# Editing a nanobody against a helical patch of a DUF4406 protein

The surface covered by this nanobody was a helical patch on a DUF4406 domain-containing protein from an uncultured Selenomonas species. It mixed positively charged arginines and lysines with hydrophobic side chains and a few small or polar residues.

Target sequence: MKKYYLSHPYTGNETENIASARRKKVMIQASCTDALVINPLDFFLGIDEVLTHAEVMEKAIFLLKDCDAMILCAGWQDSKGCQEEDVYAKENGIGVIPFSKWDMGACS

Starting nanobody: EVQLVESGGGLVQAGGSLRLFCAASGFTFSSYYMAWLRQAPGKRREWVALIDPAGNTLYADSVKDRFTISRDNAKNTVSLQMNSLKPEDTAIYFCARVDLSGNFLWGQGTQVTVSS

On the target, the patch comprised A19, R22 through M27, Q29 through S31, F99, S100 and M104. Numbering is sequential along each chain, so nanobody positions do not follow an antibody scheme. Every structure and outcome here was computed, and none was measured at the bench.

Each mutant was made from the current lead, meaning the best design up to that point. The first lead was the starting nanobody, which could not be placed on the target with confidence.

## 1. S101I

This edit replaced a small polar serine in CDR3 with a branched, hydrophobic isoleucine. Without a reliable starting pose, the serine had no assignable contacts. Introduced into the current lead, S101I produced about no net change in predicted binding. The mutant's placement was also uncertain, so the structures offered no explanation, and serine stayed.

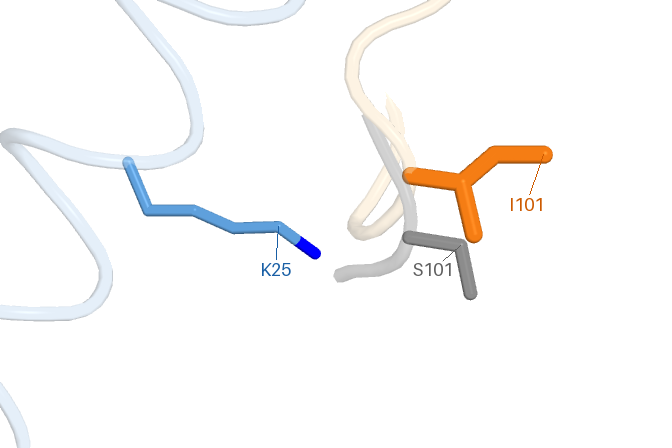
Close-up of S101I near target K25, with the old side chain gray, the new one orange and target residues blue. Each close-up shows one of several predicted models, with close polar atoms joined by dashes; the description keeps to bonds found in a majority of the models.

## 2. L50F

In CDR2, L50, whose partners were unknown at this stage, became a larger, aromatic phenylalanine. Adding L50F to the binder was expected to make binding weaker. No trustworthy pose emerged to show why, and the edit was dropped.

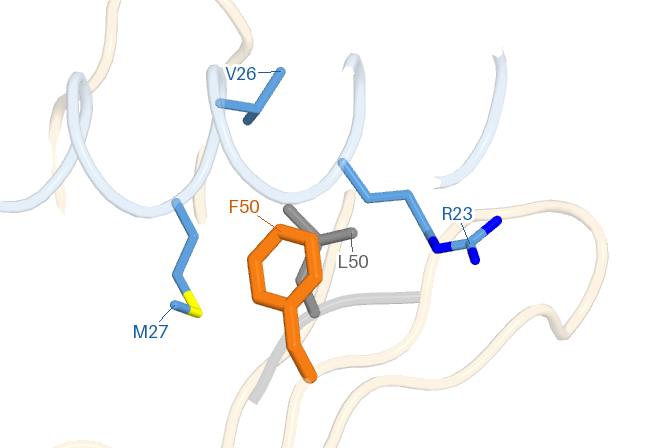
L50F with target R23, V26 and M27.

## 3. A35D

A35D put a negative charge in place of a small CDR1 alanine with no established contacts. The computed call was weakened binding relative to the current lead. The pose remained unresolved. This position often faces partly into a nanobody's fold, where a charge could be costly, but that was only a guess. Alanine was retained.

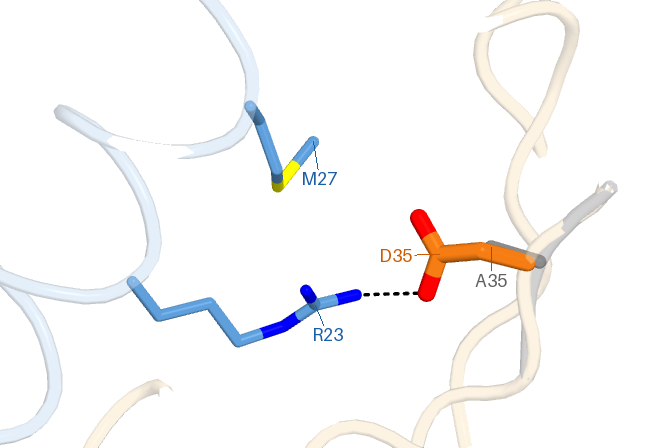
Superposed view of A35D with target R23 and M27.

## 4. Y33K

The aromatic Y33 in CDR1, also without known partners in the starting design, became a flexible, positively charged lysine. Introduced into the current lead, Y33K produced a predicted loss in binding. There were no dependable contacts to interpret, and the starting nanobody remained the lead.

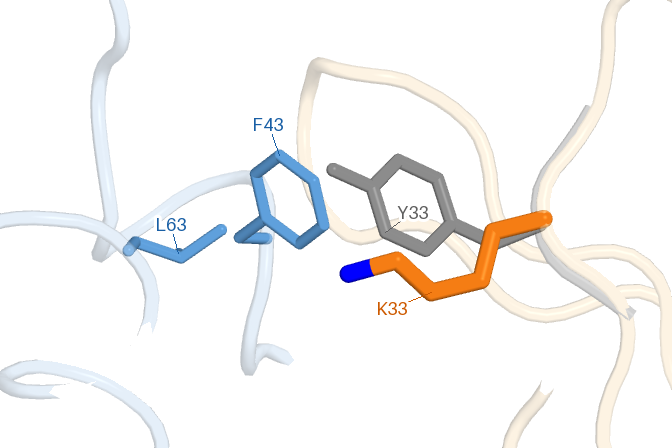
Superposed view of Y33K with target F43 and L63.

## 5. F104Q

This edit exchanged the CDR3 phenylalanine at 104, for which no contacts could be assigned, for a polar glutamine. Adding F104Q was predicted to make binding tighter, and the mutant became the current lead.

The nanobody now had an interpretable pose, in which Q104 rested against target A30 and hydrogen-bonded to its backbone. A glutamine amide can make that bond and a phenylalanine ring cannot, so the edit may have helped fix the binder in one orientation.

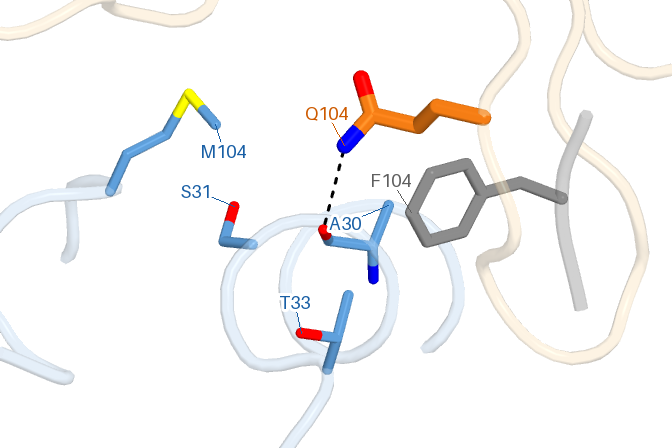
F104Q with target A30, S31, T33 and M104.

## 6. L50Q

In the new lead, CDR2 residue L50 lay against target R23. Glutamine offered similar bulk with a polar tip. The prediction for L50Q was greatly weakened binding relative to the current lead.

The mutant could no longer be placed reliably, and leucine stayed. Arginine has a hydrocarbon stalk beneath its charged head, and leucine probably suited that surface better than an amide did. The earlier phenylalanine result suggested that shape mattered too.

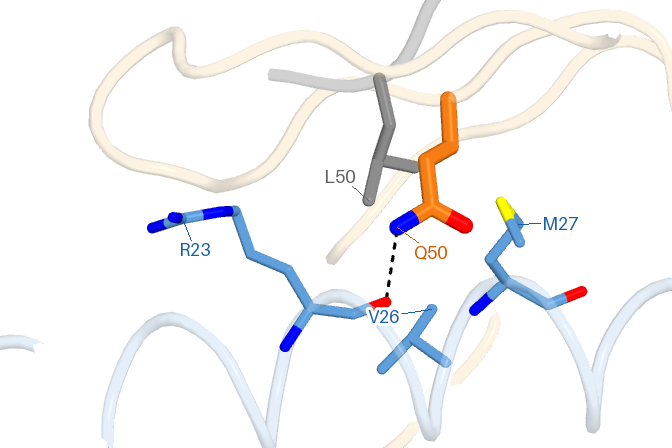
L50Q with target R23, V26 and M27.

## 7. D52E

D52 in CDR2 sat against target R23 and formed a salt bridge with it. Glutamate kept the negative charge and lengthened the side chain by one methylene. Introduced into the current lead, D52E produced a large loss in predicted binding.

The pose became uncertain, and the edit was discarded. Charge alone was apparently not enough: the salt bridge may have depended on aspartate's shorter reach and lower flexibility.

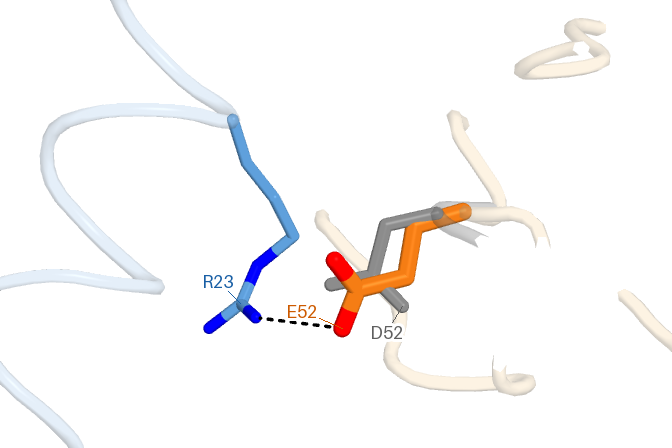
D52E with target R23.

## 8. T57P

T57 in CDR2, which only grazed target R23, was changed to proline. Adding T57P was expected to tighten binding, and it joined F104Q in the current lead.

P57 made similarly faint contact with R23, so the contacts did not explain the gain. Proline restricts the backbone, and it may have steadied the loop in a shape that suited the target.

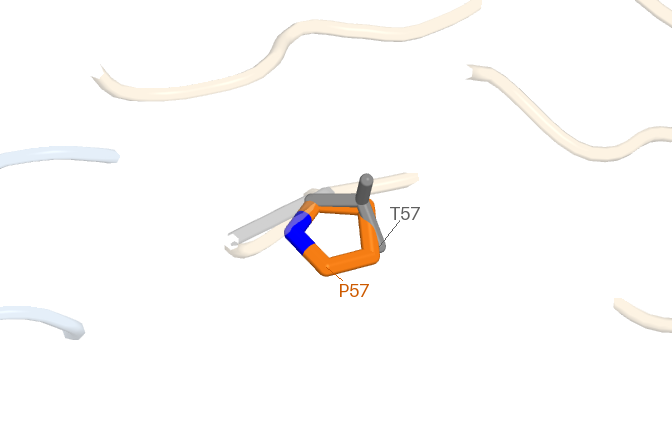
T57P, with no target residue close enough to be drawn.

## 9. N56G

The neighbouring CDR2 residue, N56, also just brushed target R23, and glycine removed its side chain altogether. The computed call for N56G was improved binding relative to the current lead, so it was carried forward with T57P and F104Q.

G56 remained at the fringe of R23, while a backbone hydrogen bond between binder L100 and target K25 was lost. Neither observation accounted for the improvement. Glycine can adopt backbone angles that strain most residues, so it possibly eased the CDR2 turn.

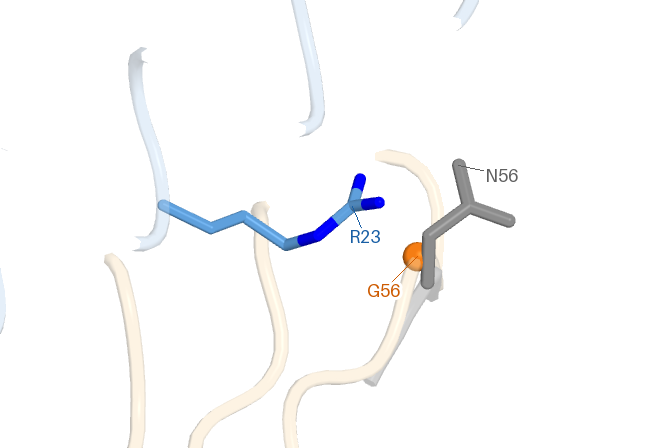
N56G with target R23.

## 10. S31D

Binder S31 in CDR1 had no consistent contact with the target, and this edit gave the position a negative charge. Introduced into the current lead, S31D left predicted binding about the same.

The aspartate found no stable partner either. It was presumably too far from the target's basic side chains to benefit from them, and the edit was not kept.

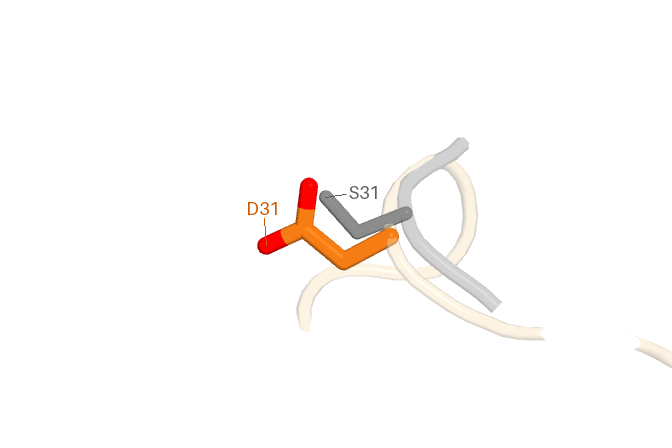
S31D, with no target residue near enough to be shown.

## 11. L50R

By now, binder L50 was nestled against both R23 and M27 of the target. This edit replaced it with a long, positively charged arginine. Adding L50R was predicted to make binding much weaker.

No reliable pose survived, and the lead was unchanged. Arginine probably crowded a site suited to a medium-sized hydrophobic residue while bringing a like charge close to target R23.

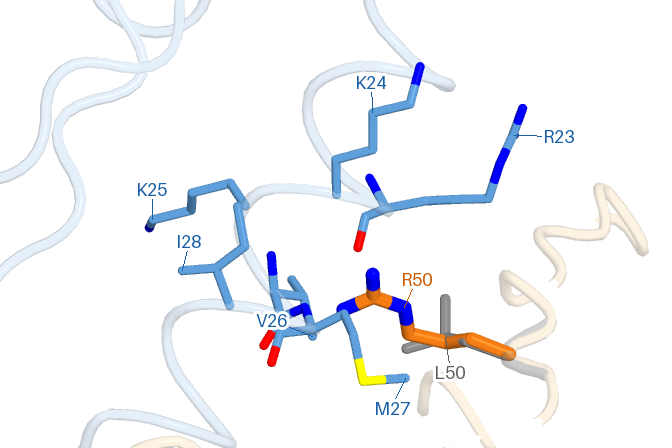
Superposed view of L50R with target R23 through I28.

## 12. L58G

L58 in CDR2 lay across target R23, K24, M27 and F99, bridging parts of the target that are distant in sequence. It was cut back to glycine. The prediction for L58G was sharply weakened binding relative to the current lead.

G58 kept only a glancing contact with R23. Elsewhere, binder R44 met target G105 and binder L50 reached target V26, but these additions apparently could not replace the broad nonpolar contact of L58. The leucine was kept.

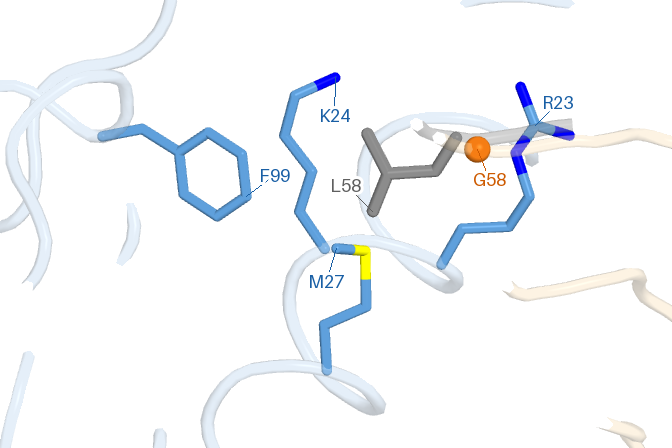
L58G with target R23, K24, M27 and F99.

## 13. L50G

This edit removed the CDR2 side chain at position 50 that rested on target R23 and M27. Introduced into the current lead, L50G produced a large loss in modelled binding and was set aside.

G50 hardly reached M27, although binder V98 gained contact with that methionine. Glycine likely left a gap in the interface. Together with the phenylalanine, glutamine and arginine mutants, this suggested a need for both leucine's size and its nonpolar character.

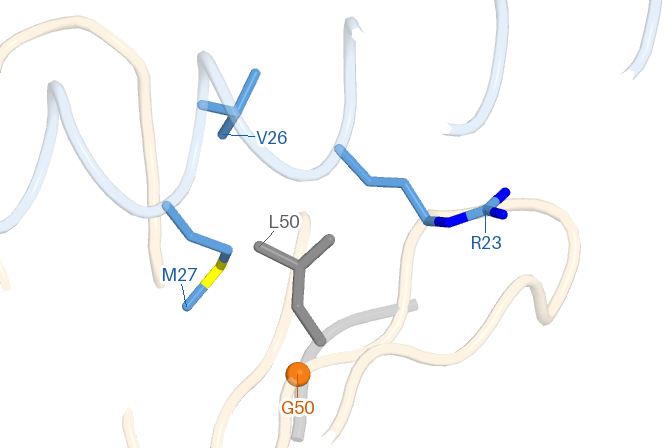
L50G with target R23, V26 and M27.

## 14. Y33K

Y33K came up again, this time in a lead where the CDR1 tyrosine leaned on target R23 and V26. Adding it was expected to make binding far weaker.

The mutant lacked a dependable pose, and tyrosine stayed. An aromatic ring can lie against both arginine and valine, whereas lysine offers no flat face and may have been repelled by R23. The predicted direction was thus the same in both backgrounds.

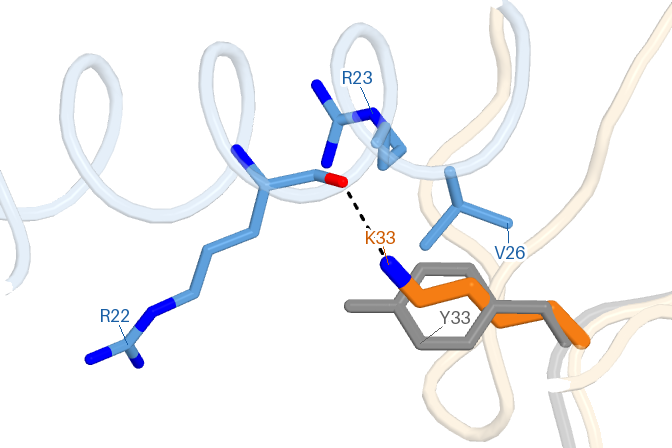
Y33K with target R22, R23 and V26.

## 15. L58F

Here binder L58, in contact with target R23, K24, M27 and F99, became phenylalanine, which is also hydrophobic but larger and flatter. The computed call was much weaker binding relative to the current lead.

F58 touched the same target residues, and binder R44 even gained a hydrogen bond to the backbone of target G105, so the contacts did not explain the loss. The rigid ring may have fitted less comfortably than leucine's branched tip. The edit was dropped.

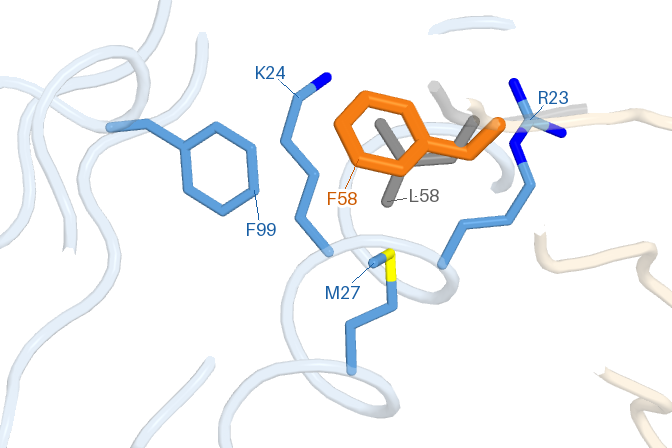
L58F with target R23, K24, M27 and F99.

## 16. L58K

L58K placed a charged lysine where the CDR2 leucine spanned target R23, K24, M27 and F99. Introduced into the current lead, it produced a large predicted loss in binding.

The binder's placement became uncertain, and leucine was retained. Lysine's charge was probably a poor match for both the basic and the hydrophobic neighbours. Taken with glycine and phenylalanine, it pointed to a site selective for shape as well as chemistry.

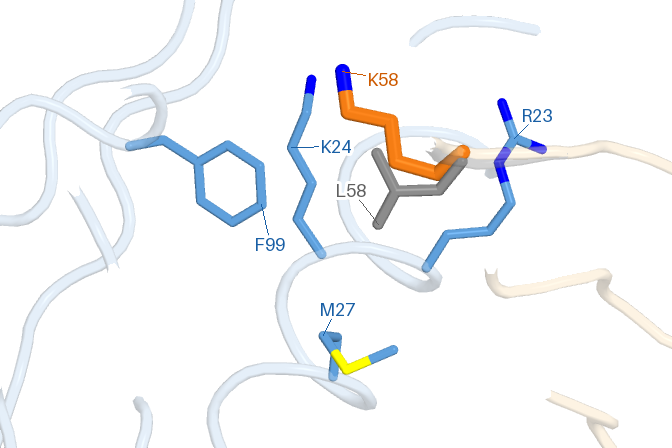
Superposed view of L58K with target R23, K24, M27 and F99.

## The best design and what this target wants

The best design carried N56G, T57P and F104Q. Its predicted binding was far better than that of the starting nanobody, although the modelled interface was only moderately confident.

Final nanobody: EVQLVESGGGLVQAGGSLRLFCAASGFTFSSYYMAWLRQAPGKRREWVALIDPAGGPLYADSVKDRFTISRDNAKNTVSLQMNSLKPEDTAIYFCARVDLSGNQLWGQGTQVTVSS

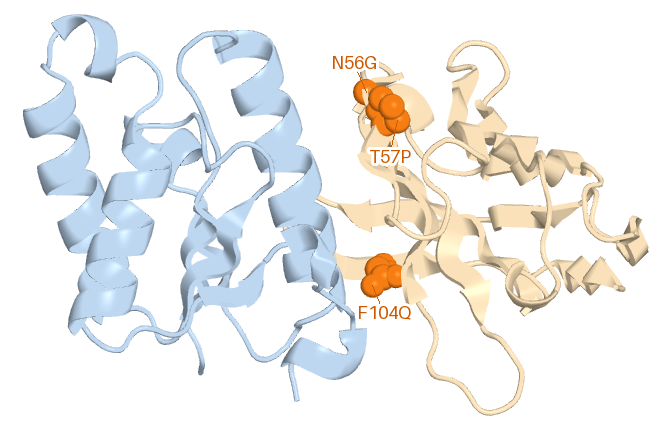
The whole final complex, with the target pale blue, the binder pale orange and the side chains that differ from the start as orange spheres.

Target R23 was the hub of this interface. Binder Y33, L50, D52 and L58 gathered around it, with D52 supplying a salt bridge, and the final model also showed a backbone hydrogen bond from P57 to R23. Beside it, target V26 met binder Y33 and V98, while target M27 met binder L50, L58 and framework residue W47. L58 extended to target K24 and F99, and binder Q104 held on to target A30.

The predictions favored an aromatic side chain at binder position 33, leucine-shaped hydrophobes at 50 and 58, a short acid at 52, and a side chain at 104 able to hydrogen-bond to the target backbone. They also favored glycine at 56 and proline at 57, perhaps for loop shape. W47 and V98 were never edited, so their preferences remained untested.

They disfavored positive charges next to target R23, shrinking or enlarging either leucine, a polar residue at 50, a longer acid at 52 and, in the starting design, an acid at 35. Overall, the predictions favored preserving the close fit around target R23 and M27 while adjusting the CDR2 turn and adding a polar contact from CDR3.